# Swapping side chains on an antibody against a WXG100 protein

The target is a WXG100 family type VII secretion target from Acrocarpospora, possibly one domain of a larger protein. The binder, an antibody Fv, meets it at a helical surface rich in charged residues and at an adjoining loop.

The target sequence: MAETANPMHTALLDLRRRLRAELHVVEQALAKADQDMGGGLVWLGPEARRWRDDLGQRRTQIRRAADRLSIAIEDALAGQPSTVAESMADMYRRQMSGRL

The starting antibody: VH: DVQLQESGPSLVKPSQTLSLTCSVTGDSKSSDSWSWIRKFPGNRLEYMGFVENSGNAFYNPSLKSRISITRDTSKNQYYLDLNSVTTEDTATYYCANKRLDYWGQGTLVTVSA VL: DIVLTQSPATLSVTPGNSVSLSCRASQSIMIFLHWYQQKSHESPRLLIKYASRLESGIPSRFSGSGSGTDFTLSINSVETEDFGMYFCQQSEGDLPTFGGGTKLEIK

The site includes Arg20, a helical stretch from Asp67 to Ala78, and the loop around Pro81. Antibody residues carry HC or LC for heavy or light chain and are numbered sequentially along each chain; unprefixed residue numbers belong to the target. Every structure and binding outcome here is computed, not measured. Each mutant is one swap away from the running best, initially the starting antibody, and is compared with it.

## 1. LC Ile31 to Leu

LC Ile31, in CDR-L1, packs against Asp67 and Ile71. What happens to binding with Leu here?

Predicted binding deteriorates. The mutant cannot be placed reliably on the target, so its contacts offer no explanation. Ile's branch near the backbone may matter for fit.

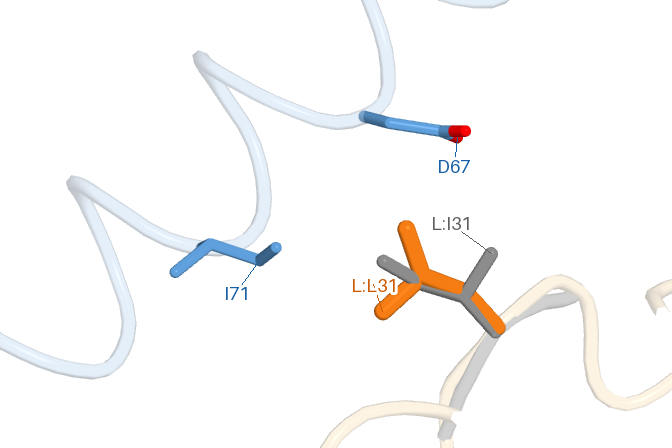
LC Ile31 to Leu beside Asp67 and Ile71, with the old side chain gray, the new one orange and target residues blue. The close-ups each come from a single predicted structure, whose polar contacts are dashed; the description keeps to bonds found in a majority of the models.

## 2. HC Asp32 to Pro

HC Asp32, in CDR-H1, rests on Pro81 and hydrogen-bonds to the Ser82 backbone. Does the Pro mutant gain or lose affinity?

It gains a great deal of predicted affinity and becomes the running best. The pose shifts, and Pro lies along Ala78, Gly79, Gln80 and Pro81. HC Glu52 adds packing on Pro81 and Ser82 and a hydrogen bond to the Ser82 backbone, while LC Arg53 loses its salt bridge to Asp75. This uncharged stretch probably prefers a compact nonpolar neighbour to an acid.

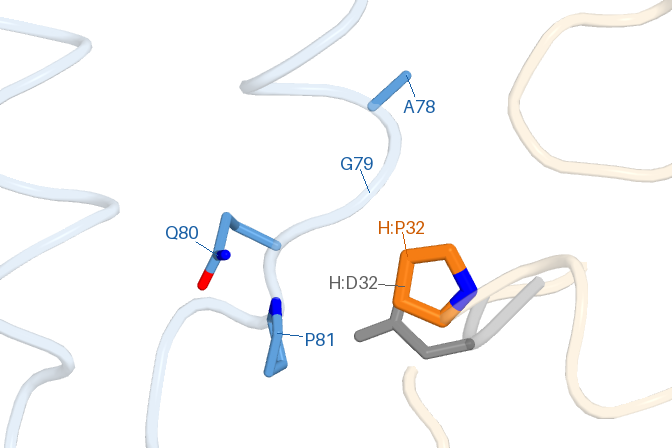
HC Asp32 to Pro beside Ala78 through Pro81, with the old binder laid onto the new pose.

## 3. HC Arg99 to His

HC Arg99, in CDR-H3, packs on Asp75 and Ala78, forming both a salt bridge and a backbone hydrogen bond with Asp75. Does His favour or disfavour binding?

It disfavours binding in the model. Only the Ala78 contact survives, and LC Arg53 slips off Ile71. Shorter and mostly neutral, His is probably a poor partner for Asp75.

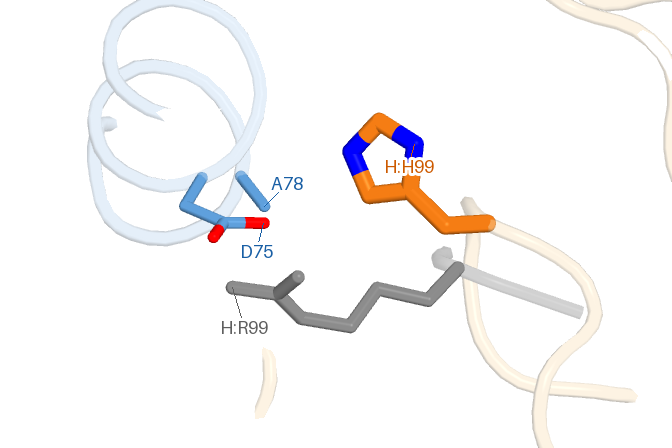
HC Arg99 to His beside Asp75 and Ala78.

## 4. LC Glu92 to Tyr

LC Glu92, in CDR-L3, forms a salt bridge with Arg20 and hydrogen-bonds to it through its own backbone. What happens to binding with Tyr?

Binding is predicted to improve, making this the running best. The backbone bond stays and packing on Arg20 replaces the salt bridge, while HC Pro32 loses touch with Gly79 and Gln80. Shedding the charge may be what helps, since the site already carries several acids.

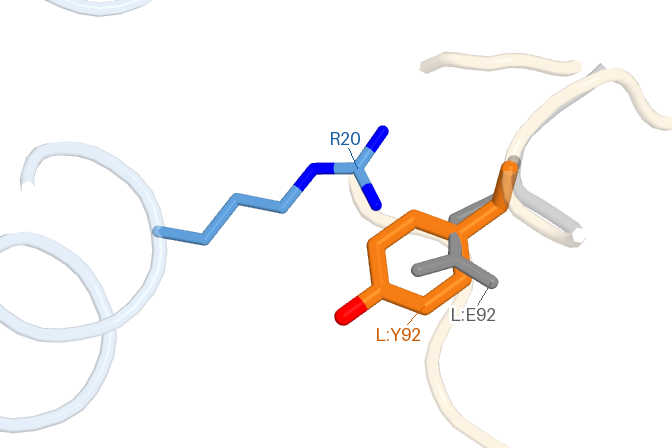
LC Glu92 to Tyr beside Arg20.

## 5. HC Glu52 to Gly

HC Glu52, in CDR-H2, packs on Pro81 and Ser82 and hydrogen-bonds to both the side chain and backbone of Ser82. Does the Gly mutant gain or lose affinity?

It loses much of its predicted affinity. Gly makes no lasting contact, and HC Asn56 loses its hydrogen bond to Thr83. The carboxylate likely anchors this target loop.

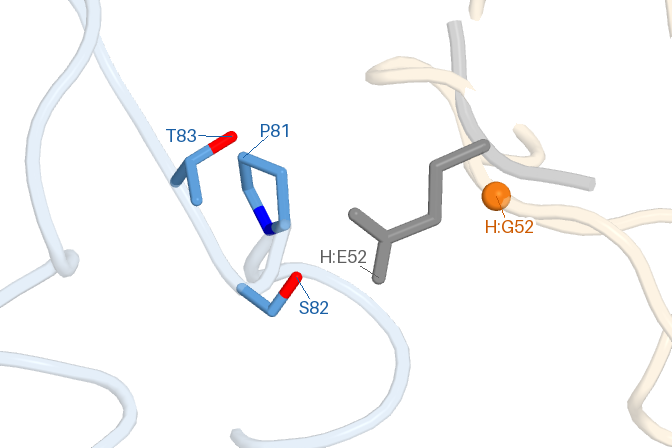
HC Glu52 to Gly beside Pro81, Ser82 and Thr83.

## 6. LC Tyr50 to Val

LC Tyr50, in CDR-L2, leans on Ile71. Does Val favour or disfavour binding?

By prediction it does neither, so Tyr stays. Val still reaches Ile71, and LC Phe32 joins it there, while LC Arg53 leaves Ile71 and LC Met30 leaves Arg20. A smaller hydrophobic group seems enough to cover this spot.

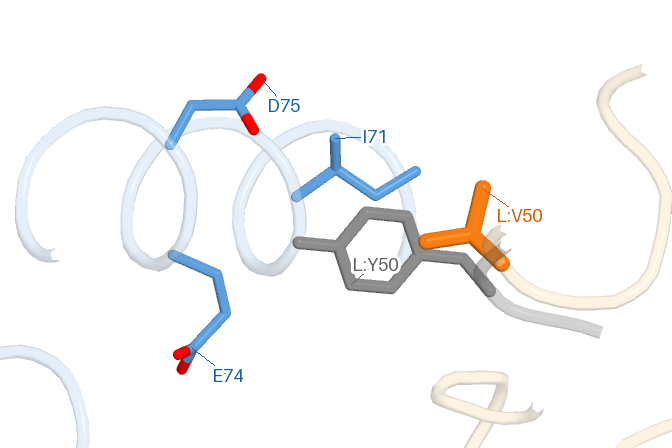
LC Tyr50 to Val beside Ile71, Glu74 and Asp75.

## 7. LC Tyr92 to Phe

LC Tyr92 lies against Arg20 and holds it with a backbone hydrogen bond. What happens to binding with Phe?

Predicted binding stays level, and Tyr is kept. Phe makes both contacts, suggesting that the hydroxyl adds little.

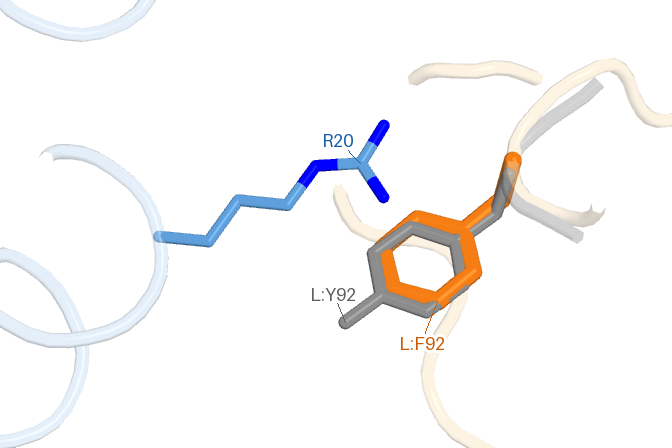
LC Tyr92 to Phe beside Arg20.

## 8. HC Asn56 to Leu

HC Asn56, in CDR-H2, hydrogen-bonds to Thr83. Does the Leu mutant gain or lose affinity?

Neither; computed affinity is about the same, and Asn remains. Leu only grazes Ser82 and Thr83, while HC Pro32 picks up Gly79 and LC Tyr50 hydrogen-bonds to Asp75. The Thr83 bond appears dispensable or easily offset.

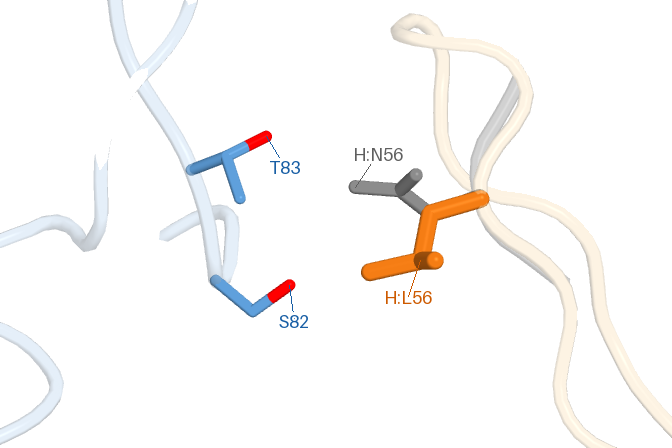
HC Asn56 to Leu beside Ser82 and Thr83.

## 9. HC Glu52 to Leu

HC Glu52 sits on Pro81 and Ser82, hydrogen-bonding to the latter. Does Leu favour or disfavour binding?

It strongly disfavours predicted binding. No trustworthy pose emerges, so the reason is uncertain, but Leu offers similar bulk with no way to accept hydrogen bonds from Ser82.

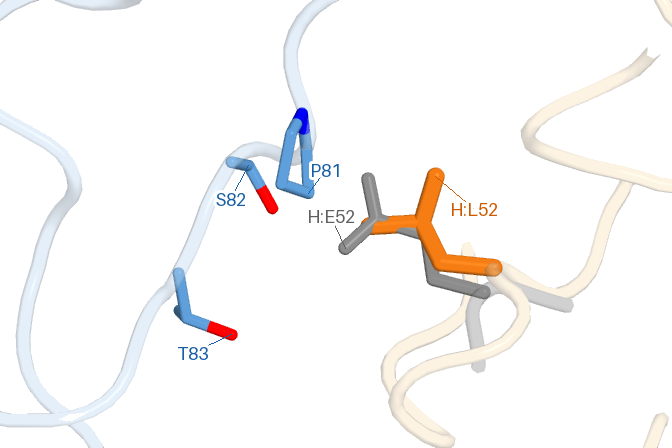
HC Glu52 to Leu beside Pro81, Ser82 and Thr83.

## 10. LC Phe32 to Asp

LC Phe32, in CDR-L1, packs against Ser70 and Glu74. What happens to binding with Asp?

Binding is expected to stay level, so Phe is retained. Asp forms a salt bridge with Arg20 but sits close to the like charge of Glu74, and the two effects may cancel. Elsewhere LC Met30 leaves Arg20, HC Pro32 regains Gly79 and Gln80, and HC Lys98 meets Ala78.

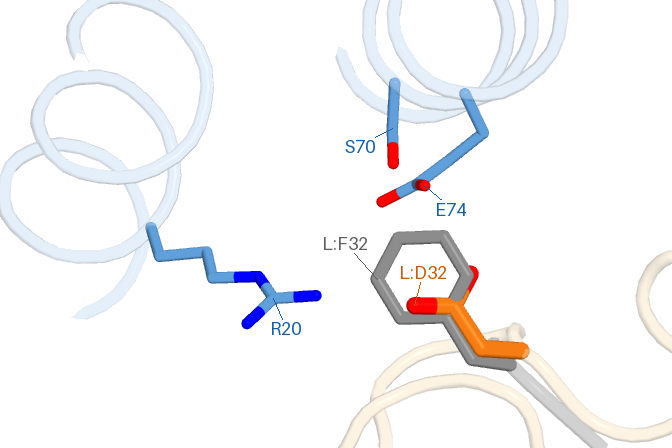
LC Phe32 to Asp beside Arg20, Ser70 and Glu74.

## 11. HC Glu52 to Tyr

HC Glu52 combines packing on Pro81 and Ser82 with hydrogen bonds to Ser82. Does the Tyr mutant gain or lose affinity?

Its predicted affinity drops sharply. Tyr keeps the packing but not the hydrogen bonds. HC Ser54 takes over the Thr83 bond from HC Asn56, and LC Met30 leaves Arg20. Together with Gly and Leu, this suggests that the polar grip on Ser82 matters more than filling the space.

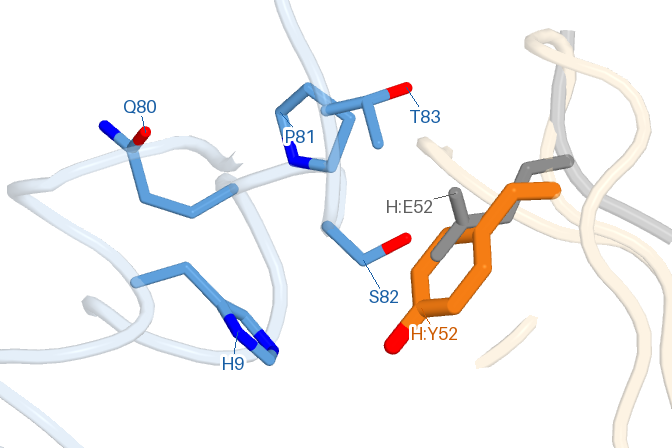
HC Glu52 to Tyr beside Pro81, Ser82 and Thr83.

## 12. LC Met30 to Glu

LC Met30, in CDR-L1, rests against Arg20. Does Glu favour or disfavour binding?

It does neither in the prediction, and Met stays. Glu brushes Arg20, Leu23 and Ser70 without forming a salt bridge, and HC Pro32 reaches Gln80. The Met contact probably contributes little.

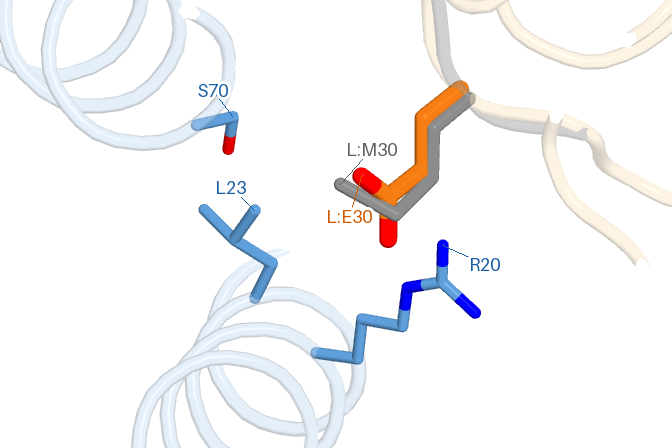
LC Met30 to Glu beside Arg20, Leu23 and Ser70.

## 13. LC Tyr92 to Leu

LC Tyr92 meets Arg20 through packing and a backbone hydrogen bond. What happens to binding with Leu?

Modelled binding stays level, leaving Tyr in place. Leu makes only glancing contact with Arg20, while HC Pro32 gains Gly79 and Gln80 and HC Lys98 gains Ala78. A ring seems optional, which fits the idea that losing Glu's charge is what counts.

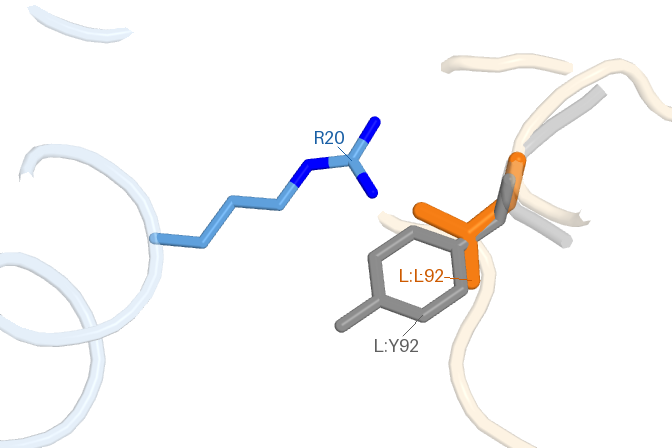
LC Tyr92 to Leu beside Arg20.

## 14. LC Phe32 to Tyr

LC Phe32 lies over Ser70 and Glu74. Does the Tyr mutant gain or lose affinity?

It gains predicted affinity and becomes the running best. Tyr keeps that packing, extends it to Arg20, and hydrogen-bonds to both Arg20 and Glu74. A neutral hydroxyl can donate and accept, which may suit a spot between opposite charges, though the contacts alone do not establish the cause.

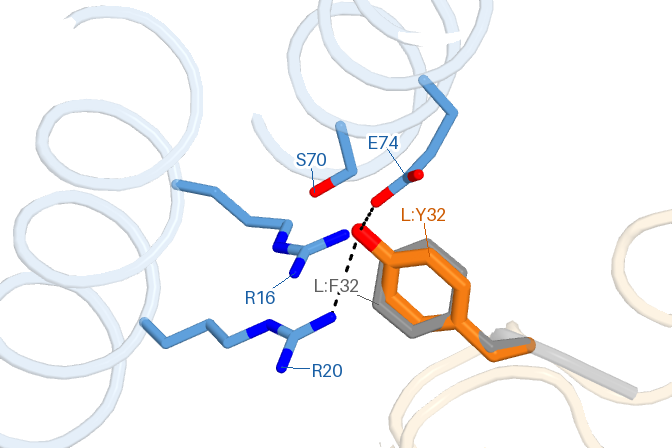
LC Phe32 to Tyr beside Arg20, Ser70 and Glu74.

## 15. HC Pro32 to Val

In the running best, HC Pro32 only skims Ala78. Does Val favour or disfavour binding?

It is predicted to do neither, so Pro stays. Val touches Ala78 just as lightly. The earlier gain therefore probably owes more to replacing Asp with something small and nonpolar than to Pro's rigid ring.

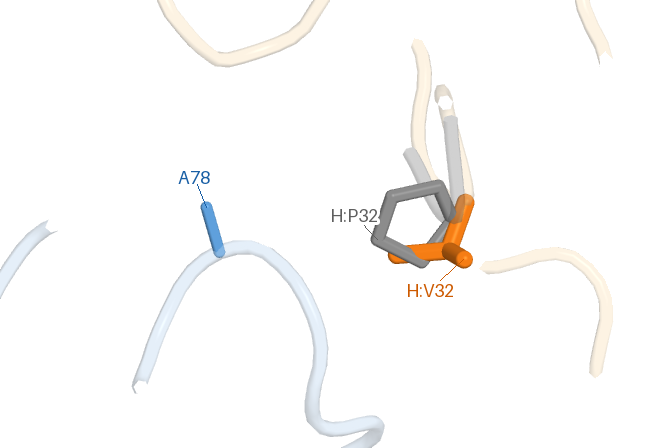
HC Pro32 to Val beside Ala78.

## 16. HC Asn56 to His

HC Asn56 makes its hydrogen bond to Thr83. What happens to binding with His?

Predicted binding holds steady, and Asn is kept. His just reaches Ser82, while HC Ser54 bonds to Thr83 instead. As with Leu, the position looks tolerant.

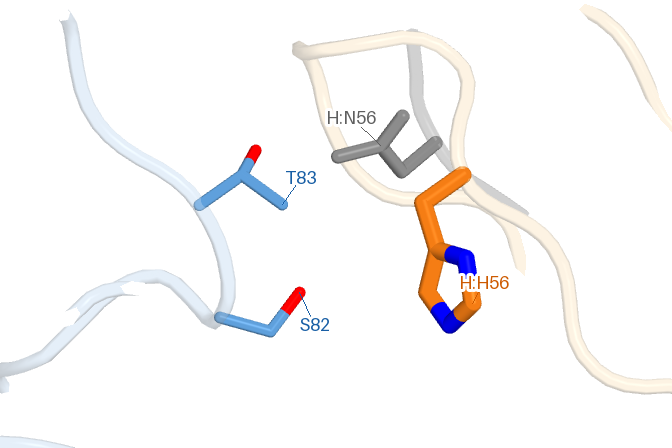
HC Asn56 to His beside Ser82 and Thr83.

## 17. LC Tyr92 to Asp

LC Tyr92 still packs on Arg20 and bonds to it through the backbone. Does the Asp mutant gain or lose affinity?

It suffers a large loss of predicted affinity. Asp forms a salt bridge with Arg20, but the packing and backbone bond vanish, and LC Tyr32 loses its hydrogen bonds to Arg20 and Glu74. HC Pro32 gains contact with Pro81. Both acids tried here trail Tyr, so negative charge may disturb the arrangement around Arg20 and Glu74.

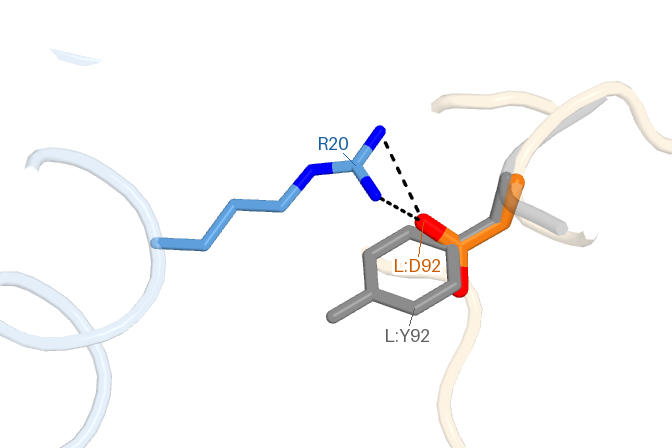
LC Tyr92 to Asp beside Arg20.

## 18. LC Tyr32 to Ile

LC Tyr32 packs on Arg20, Ser70 and Glu74 and hydrogen-bonds to the two charged residues. Does Ile favour or disfavour binding?

It does neither in the model, and Tyr remains. Ile touches only Glu74 and LC Met30 leaves Arg20, while HC Pro32 settles onto Ala78, Gly79 and Gln80. That packing may compensate, but Tyr's hydrogen bonds evidently are not essential, and the contacts do not fully explain this position.

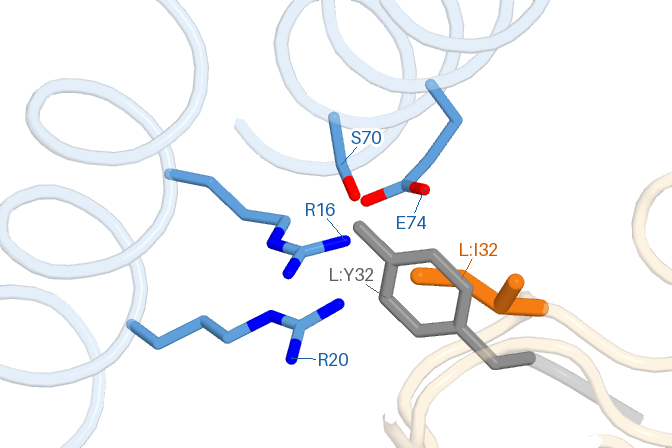
LC Tyr32 to Ile beside Arg20, Ser70 and Glu74.

## What this target wants

The best design overall carries HC Asp32 to Pro, LC Glu92 to Tyr and LC Phe32 to Tyr. Its interface is modelled with confidence, and it is predicted to bind far better than the start.

Its sequence: VH: DVQLQESGPSLVKPSQTLSLTCSVTGDSKSSPSWSWIRKFPGNRLEYMGFVENSGNAFYNPSLKSRISITRDTSKNQYYLDLNSVTTEDTATYYCANKRLDYWGQGTLVTVSA VL: DIVLTQSPATLSVTPGNSVSLSCRASQSIMIYLHWYQQKSHESPRLLIKYASRLESGIPSRFSGSGSGTDFTLSINSVETEDFGMYFCQQSYGDLPTFGGGTKLEIK

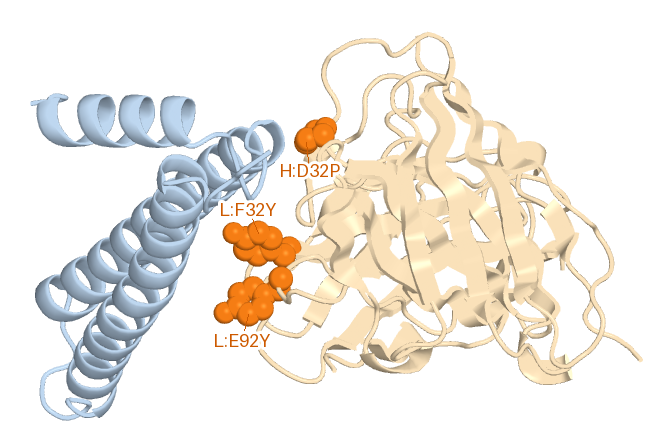
The final complex, with the target pale blue, the binder pale orange and side chains that differ from the start as orange spheres.

The predictions favour two polar anchors on the heavy chain: Glu at HC 52, hydrogen-bonded to Ser82, and Arg at HC 99, paired with Asp75. They prefer a small nonpolar residue, Pro or Val, at HC 32.

On the light chain, they favour Ile over Leu at LC 31, against Asp67 and Ile71, and an uncharged Tyr, Phe or Leu at LC 92, beside Arg20. At LC 32, Tyr beats Phe, though Ile does about as well as Tyr. LC 30, LC 50 and HC 56 tolerate the swaps tried.

The predictions argue against trading either anchor for packing alone, and against acids at HC 32 or LC 92. Arg20 looks like an invitation for a salt bridge, yet no acid placed near it improves predicted binding.